# Varying a minibinder against a Uma2 family endonuclease

The target is a Uma2 family endonuclease from Pleurocapsales.

Target sequence: MTLTTYKWSIEEWHDLVNSGVLAGKKIELLEGEIIEMSPEGISHRNTNHKAVKYLRKLLDGLAEVYESHPITLDNSPHSRASEPEPDIAIVRLPESIYDTHHPYPEDIYWLIEISNETLKKDLEQKTITYARNGILEYWVIDLVNKKLIVHTQPQNNKYFQVVEHRVGTVSPLAFPQMAIALNRLLLY

Starting binder sequence: SRARQIVLRAVLRQYRRTGVPGVDVDDPELQAALMRVIDAMPDGAVFSLLDFLYGDDDVFDEFERRQ

Structure prediction before any mutation:
Amino acid sequence: MTLTTYKWSIEEWHDLVNSGVLAGKKIELLEGEIIEMSPEGISHRNTNHKAVKYLRKLLDGLAEVYESHPITLDNSPHSRASEPEPDIAIVRLPESIYDTHHPYPEDIYWLIEISNETLKKDLEQKTITYARNGILEYWVIDLVNKKLIVHTQPQNNKYFQVVEHRVGTVSPLAFPQMAIALNRLLLY
Amino acid sequence: SRARQIVLRAVLRQYRRTGVPGVDVDDPELQAALMRVIDAMPDGAVFSLLDFLYGDDDVFDEFERRQ
């Protein structure tokens, strides 16, 4: 008997979350499967907090910066429903859009995930899921190798452009004139 | 069903462990409300929850012994 073949729909997932059956657990839905999120380490928390603080200042009046809030990925016939909680989501204004639903792919300018040694495999799956759902730009802050990995040009299940940065600045696709300093993201 | 009863036990254990504010885990009305939600799920969803909550073969051994 296999207990891992059931795939939760987005409606079933919302009903489960609202029911309180899993109250107190830190959970997300990924490709129809319930995933428990790992406890957050100090380095991950500090990096996340400093990045969010910096980006909110840069993006004031231009975008909203969500920290560890759900996004809804249920727009692809080739991908099962996902509702992950990315570390950082940069989303379009006005914020009142999100009074009735979590950000959809069309609401998202880009996502950022913070990677360490234990999260690498889980983030490889999320990269596939984000590409499948048309997330235009996806950044990984790699704490182990002290680099920023920028993924663009999603097609099917992968990003066709992947560029690593260690120093200097980078500009997101949505705000090409905005120079984001890597030394504010990488903490060295 | 037996599987649903095992899920309810695991849910109540987690409530007790986490200490959800304002929630009395021993309240029969809470337990009945949670059981109604679990009873309404298709069998596949119930087994998915069992796997998530226990995450190993111990669930199968426990389930088999109680049959």
């Amino acid at each position: 008997m296999t207990l891992t073949t059931y795939k939760w729909s987005i409606e079933e997932w919302h009903d489960l979350v609202n029911s309180g059956v899993l109250a107190g657990k830190k959970i997300e839905l990924l490709e129809g499967e319930i995933i428990e999120m790992s406890p957050e380490g100090i380095s991950h928390r500090n990096t996340n907090h400093k990045a969010v603080k910096y980006l909110r200042k840069l993006l004031d009046g231009l975008a909203e910066v969500y920290e560890s809030h759900p996004i809804t990925l249920d727009n692809s016939p080739h991908s099962r429903a996902s509702e992950p909680e990315p570390d950082i989501a940069i989303v379009r204004l006005p914020e009142s859009i999100y009074d009735t639903h979590h950000p959809y792919p069309e609401d998202i300018y880009w996502l950022i995930e913070i990677s360490n040694e234990t999260l690498k495999k889980d983030l490889e799956q999320k990269t596939i899921t984000y590409a499948r759902n048309g997330i235009l730009e996806y950044w990984v802050i790699d704490l182990v190798n002290k680099k920023l990995i920028v993924h663009t040009q999603p097609q099917n299940n992968k990003y066709f452009q992947v560029v690593e940065h260690r120093v200097g600045t980078v500009s997101p696709l949505a705000f090409p004139q905005m120079a984001i300093a890597l030394n504010r993201l990488l903490l060295y | 069903s037996r599987a649903r009863q095992i899920v309810l036990r695991a849910v109540l254990r987690q409530y007790r462990r986490t200490g959800v504010p304002g929630v009395d885990v021993d309240d029969p009305e809470l337990q009945a409300a949670l059981m109604r939600v679990i009873d309404a799920m298709p069998d596949g969803a119930v087994f998915s929850l069992l796997d998530f909550l226990y995450g190993d073969d111990d669930v199968f051994d426990e389930f088999e012994r109680r049959q």

Nothing here is measured in a lab: the structures are computed, and each effect is a prediction model's judgment of the interface.

## Helix 1 and the target's G20–K25 loop

The first variant carries Y15Q and D56S, and the prediction is that it enhances binding. In the binder's helix 1, Y15 hydrogen-bonds to the backbone of target G20 and rests against A23. Q15 keeps that bond and also reaches the backbone of V21, as suits a flexible amide. Binder V20 now covers target A23, while binder L53 loses touch with K25. Position 56 has no lasting contact before or after. The added bond may help, but neither mutation is tested alone. Both carry forward.

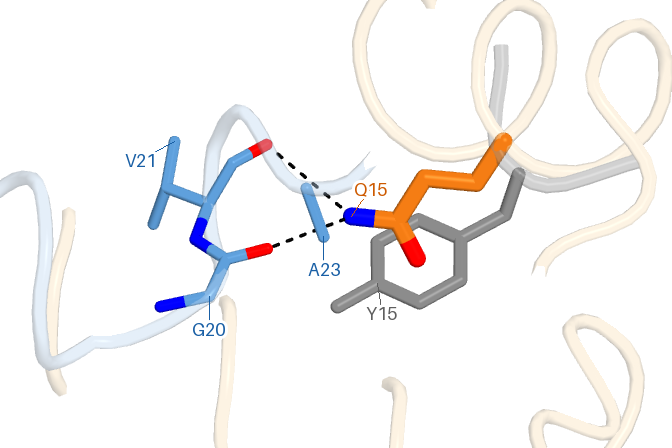
Y15Q beside target G20, V21 and A23, with the old side chain gray, the new one orange and target residues blue. Dashes in these pictures mark polar contacts in a single prediction; the discussion ignores those that don't recur across predictions.

## Helix 3 and the target's nonpolar surface

Versus the best design so far, the G44R, F52Y variant is predicted to be a much weaker binder. The model cannot place it reliably, so there are no new contacts to read. Binder F52 normally lies among target L22, K25, I27, I34 and E36, where an added hydroxyl might be buried without a partner. Arginine could also crowd the spot where G44 grazes target Y6.

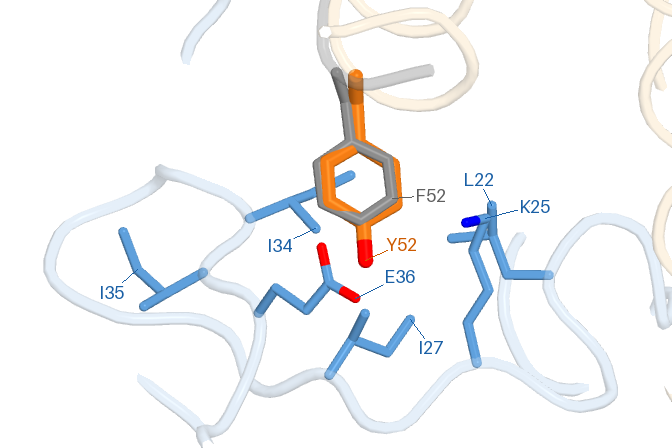
F52Y among target L22, K25, I27, I34, I35 and E36.

For T18G with A45D, the expected effect on affinity is strongly detrimental, and again no dependable pose emerges. Binder A45 sits against the rings of target Y6 and W8, a place where aspartate would probably shed water without compensation. T18G removes a side chain that touches target G24 and may also loosen helix 1.

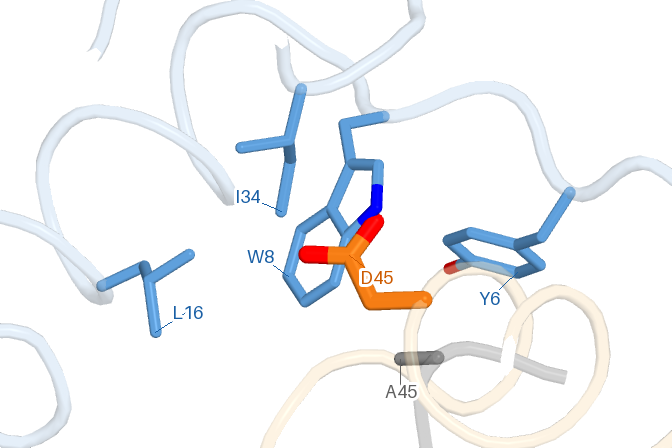
A45D, laid onto the earlier design's pose, with target Y6, W8, L16 and I34.

With G44N and D51S, the modelled grip on the target loosens sharply, leaving the binder's position uncertain. The old contacts are modest: binder G44 skims target Y6, and D51 touches L3. They do not readily explain so large a loss, although this is another variant that puts a side chain where glycine has none. The best design so far still holds only Y15Q and D56S.

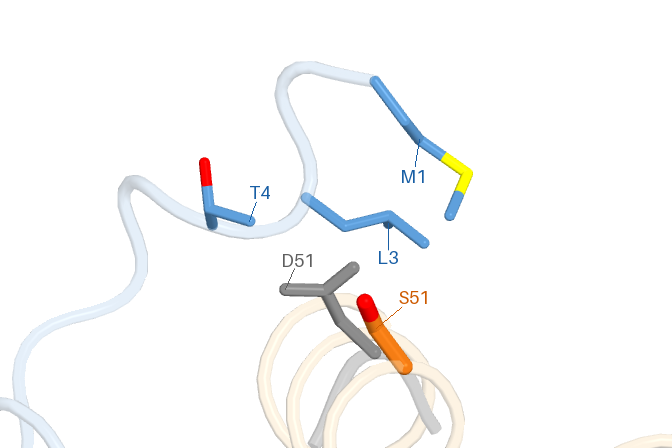
D51S near target M1, L3 and T4.

## Helices 1 and 2 around the target's V21

Next come Q5R, A10L and V37A: predicted binding improves over the best design so far. Binder positions 5 and 10 make no lasting target contact in either form. In helix 2, V37 rests on target S19 and V21, which the smaller alanine only brushes.

Elsewhere, binder S56 gains a hydrogen bond to target K25, while T18 leaves target G24, and M41 and L49 leave W8. A small shift in seating might explain the gain, but no single mutation can be credited. All three are kept.

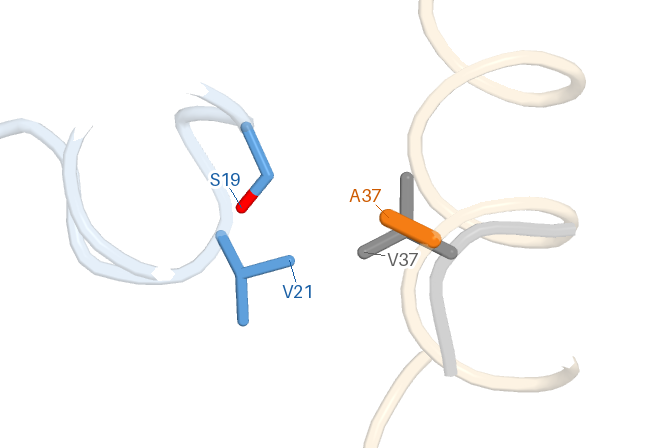
V37A next to target S19 and V21.

Consider Q15R, V20R and Y54P. Relative to the best design so far, computed affinity is greatly lowered. Binder R15 keeps the bond to the backbone of target G20 but loses V21, and R20 gives up valine's contact with target A23.

P54 makes no lasting contact, but proline lacks a backbone NH and may distort helix 3. That helix's contacts do change: S48 loses its packing against target Y6 and W8, and F52 loses I27. L49 gains target W8 and L16, and F52 gains a backbone hydrogen bond to K25, evidently without making up the loss.

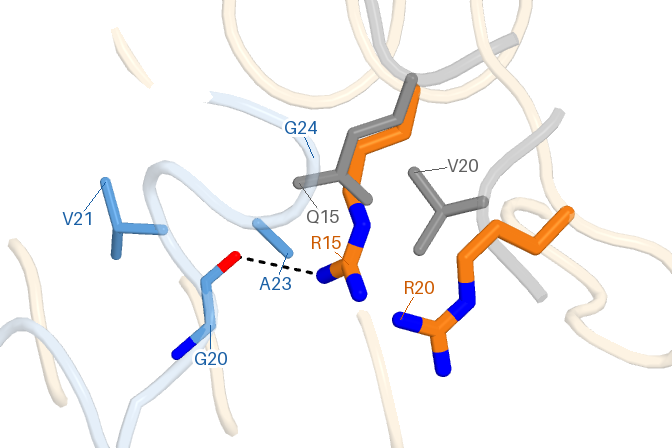
Q15R and V20R with target G20, V21, A23 and G24.

## The middle of helix 3

For L49A with L53Y, the predicted call is greatly reduced binding, with no trustworthy pose. Binder L49 lies against target L22, and L53 lightly touches L22 and K25. Alanine could leave a hollow in this nonpolar contact, while tyrosine one turn along may be too bulky.

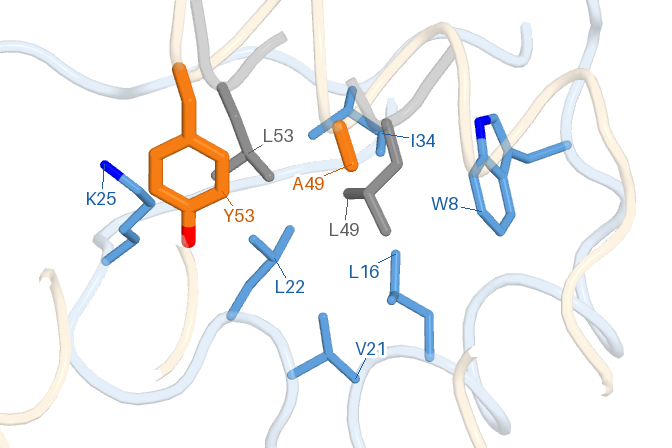
L49A and L53Y, laid onto the earlier design's pose, with target W8, L16, V21, L22, K25 and I34.

Against the best design so far, the Q15E, A45G, F52Q variant is probably a far weaker binder, and the model finds no settled placement. Each mutation removes something plausibly useful. Glutamate cannot donate hydrogen bonds to the target's G20–V21 backbone as glutamine can. Glycine deletes the methyl group facing target Y6 and W8. Glutamine at 52 puts a polar group beside target L22, I27 and I34.

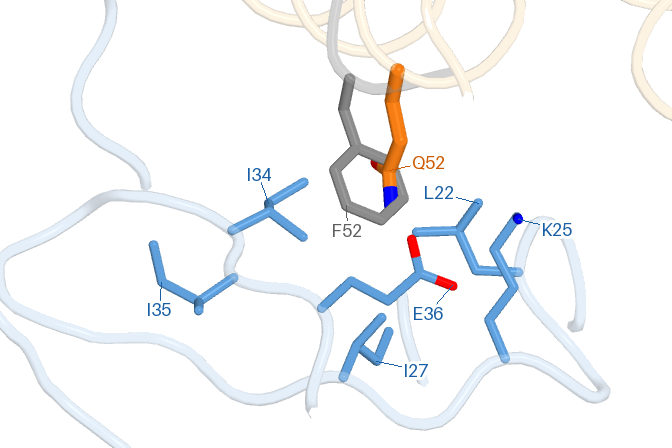
F52Q, laid onto the earlier design's pose, among target L22, K25, I27, I34, I35 and E36.

The expected effect of A45S and F52M on affinity is severely detrimental, and the pose is again unresolved. Chemically, these are mild changes. Still, serine brings a hydroxyl to the target's Y6 and W8 rings, and methionine is nonpolar but lacks phenylalanine's broad, rigid face. One or both sites may need a close match in shape as well as polarity.

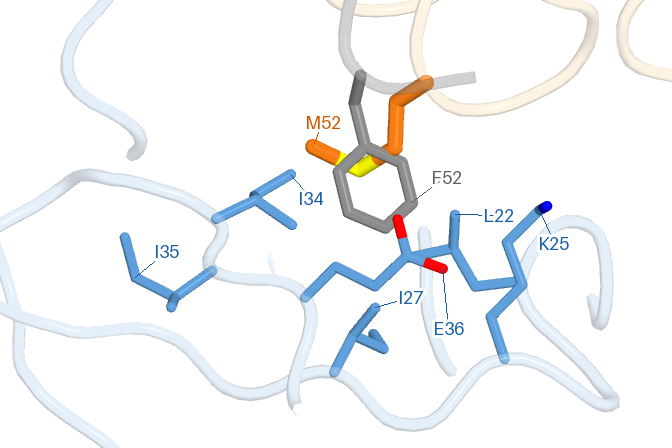
F52M with target L22, K25, I27, I34, I35 and E36.

## The edges of the interface

With T18A and L30Y, the predicted grip on the target tightens. Binder position 18 now has no lasting contact as either residue, though alanine generally suits a helix better than threonine. In helix 2, Y30 just reaches target G20, where L30 has no steady contact. Binder Q14 also switches from leaning on target K25 to hydrogen-bonding with it. These small changes may account for the gain, and both mutations join the best design so far.

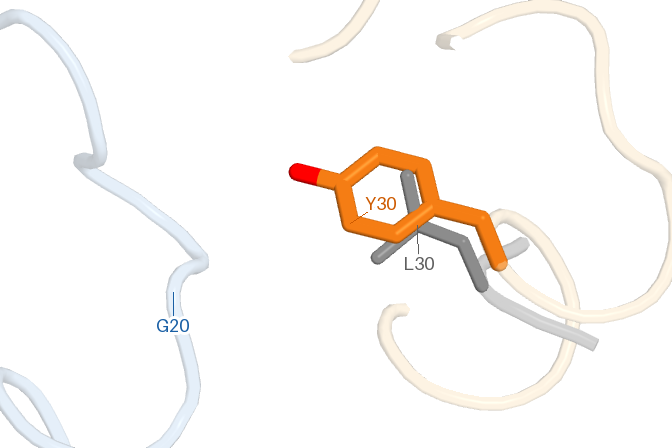
L30Y near target G20.

Now take A45R, D51S and S56V: modelled binding deteriorates sharply. Binder R45 keeps contact with target Y6 and W8 and adds a salt bridge to E12, while S51 loses a faint contact with L3. In the best design so far, binder S56 hydrogen-bonds to both target K25 and E36. Valine has no hydroxyl and merely rests against E36. Those lost bonds may matter, and an attractive salt bridge does not guarantee a better design.

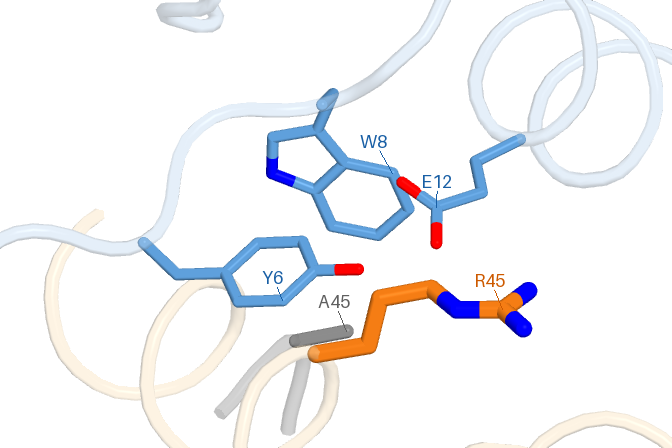
A45R with target Y6, W8 and E12.

Consider Q14N, A45R and F47R. Predicted affinity falls far below that of the best design so far. The shorter N14 touches target K25 but loses the hydrogen bond. R45 again pairs with target E12, binder Q15 picks up A23, and position 47 has no lasting contact either way. Both A45R variants fare badly, which casts suspicion on arginine here, but both also lose a bond to target K25.

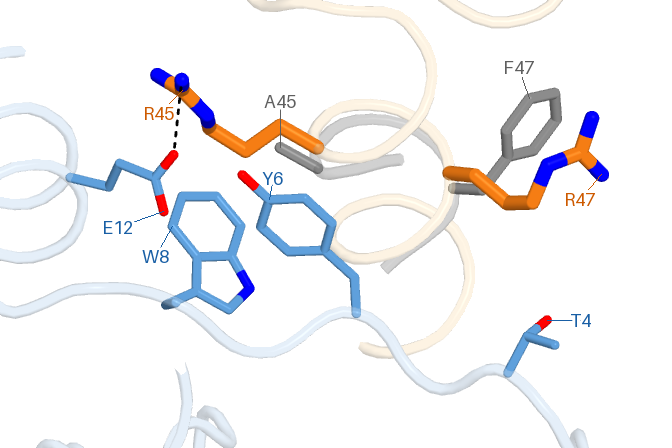
A45R and F47R with target T4, Y6, W8 and E12.

## Contacts along helix 3 and its neighbors

For L34I, L49R and S56G, the prediction is much reduced binding, with no reliable placement. In the best design so far, binder L49 nestles among target W8, L16 and L22, so arginine would probably bury a charge in nonpolar surroundings. Glycine at 56 removes the hydroxyl available to target K25 and E36, and isoleucine reshapes the side chain at 34 that meets target V21.

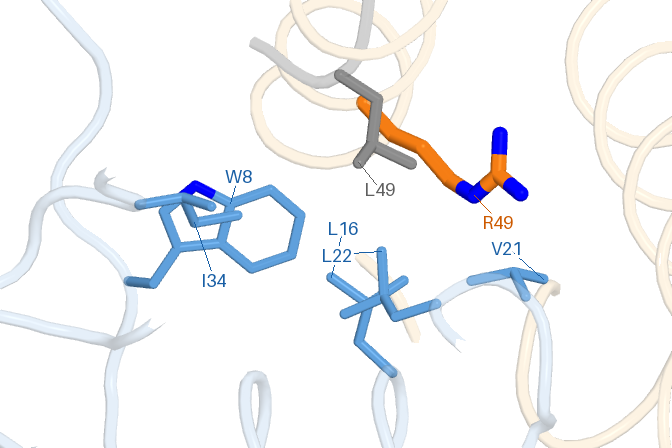
L49R among target W8, L16, V21, L22 and I34.

Versus the best design so far, the L53I, S56M variant is predicted to be the weaker binder, though less drastically. Binder I53 makes firmer contact with target L22 than leucine does. M56, however, loses the bonds to target K25 and E36 and finds no lasting replacement. This suggests that serine's polar contacts are worth more than the added packing.

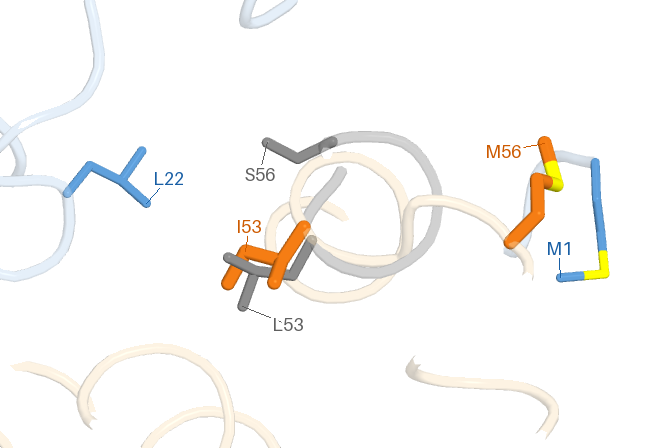
S56M and L53I, with the old binder laid onto the new pose, shown with target M1 and L22.

For V11M, G44I and D51N, the computed effect on affinity is strongly detrimental, and the pose is uncertain. Methionine may be too long where binder V11 meets target V21, and N51 alters only a glancing contact with target L3. Arginine, asparagine and isoleucine at position 44 all accompany large losses, hinting at little room beside target Y6.

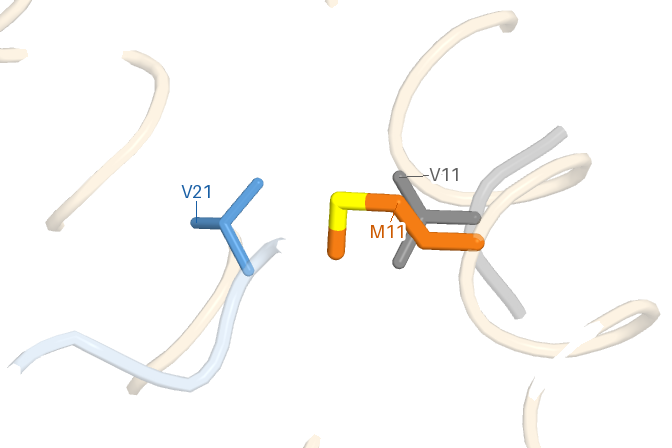
V11M next to target V21.

With A45I, F47N and L53D, the expected grip loosens greatly, and the model cannot seat the binder convincingly. Isoleucine keeps binder position 45 nonpolar but may be too large against target Y6 and W8. Aspartate at 53 brings charge near target L22, while F47 has no lasting contact to lose.

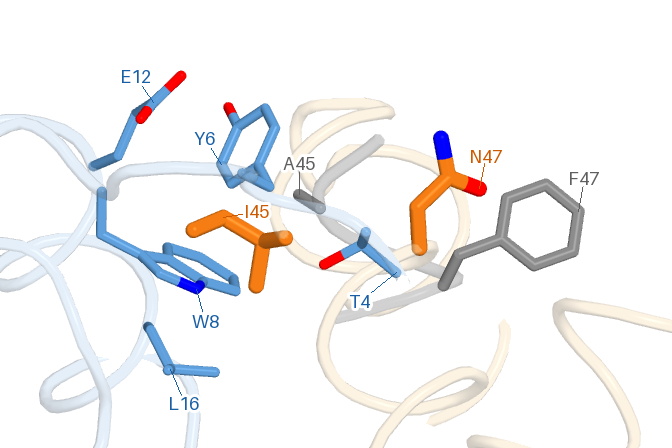
A45I and F47N, laid onto the earlier design's pose, with target T4, Y6, W8, E12 and L16.

## What this target asks of a binder

The best design overall carries Q5R, A10L, Y15Q, T18A, L30Y, V37A and D56S. It is predicted to bind far better than the start, with a confidently modelled interface.

Final binder sequence: SRARRIVLRLVLRQQRRAGVPGVDVDDPEYQAALMRAIDAMPDGAVFSLLDFLYGSDDVFDEFERRQ

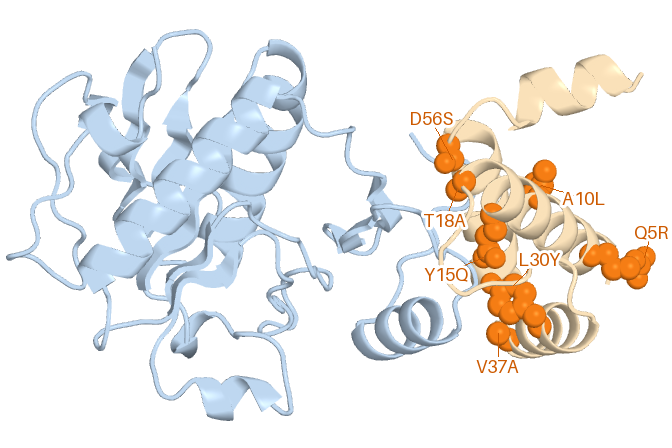
The final complex, with the target pale blue, the binder pale orange and side chains that differ from the start as orange spheres.

Every variant changes several residues, so preferences at single positions are inferences. The predictions favor a closely fitted helix 3: glycine at 44, alanine at 45 against target Y6 and W8, serine at 48 bonding to W8, leucine at 49 among W8, L16 and L22, and phenylalanine at 52 across L22, I27 and I34. Around it, nonpolar binder residues V11 and L34 cover target V21, V20 covers A23, and P42 meets Y6.

At the rim, the predictions favor neutral hydrogen-bonding side chains: binder Q15 for the target's G20–V21 backbone, Q14 for K25, and S56 for K25 and E36. They argue against added bulk at 44 or 45, charged or polar replacements at 45, 49 or 52, proline within helix 3, and giving up the rim's hydrogen bonds for extra packing or a salt bridge.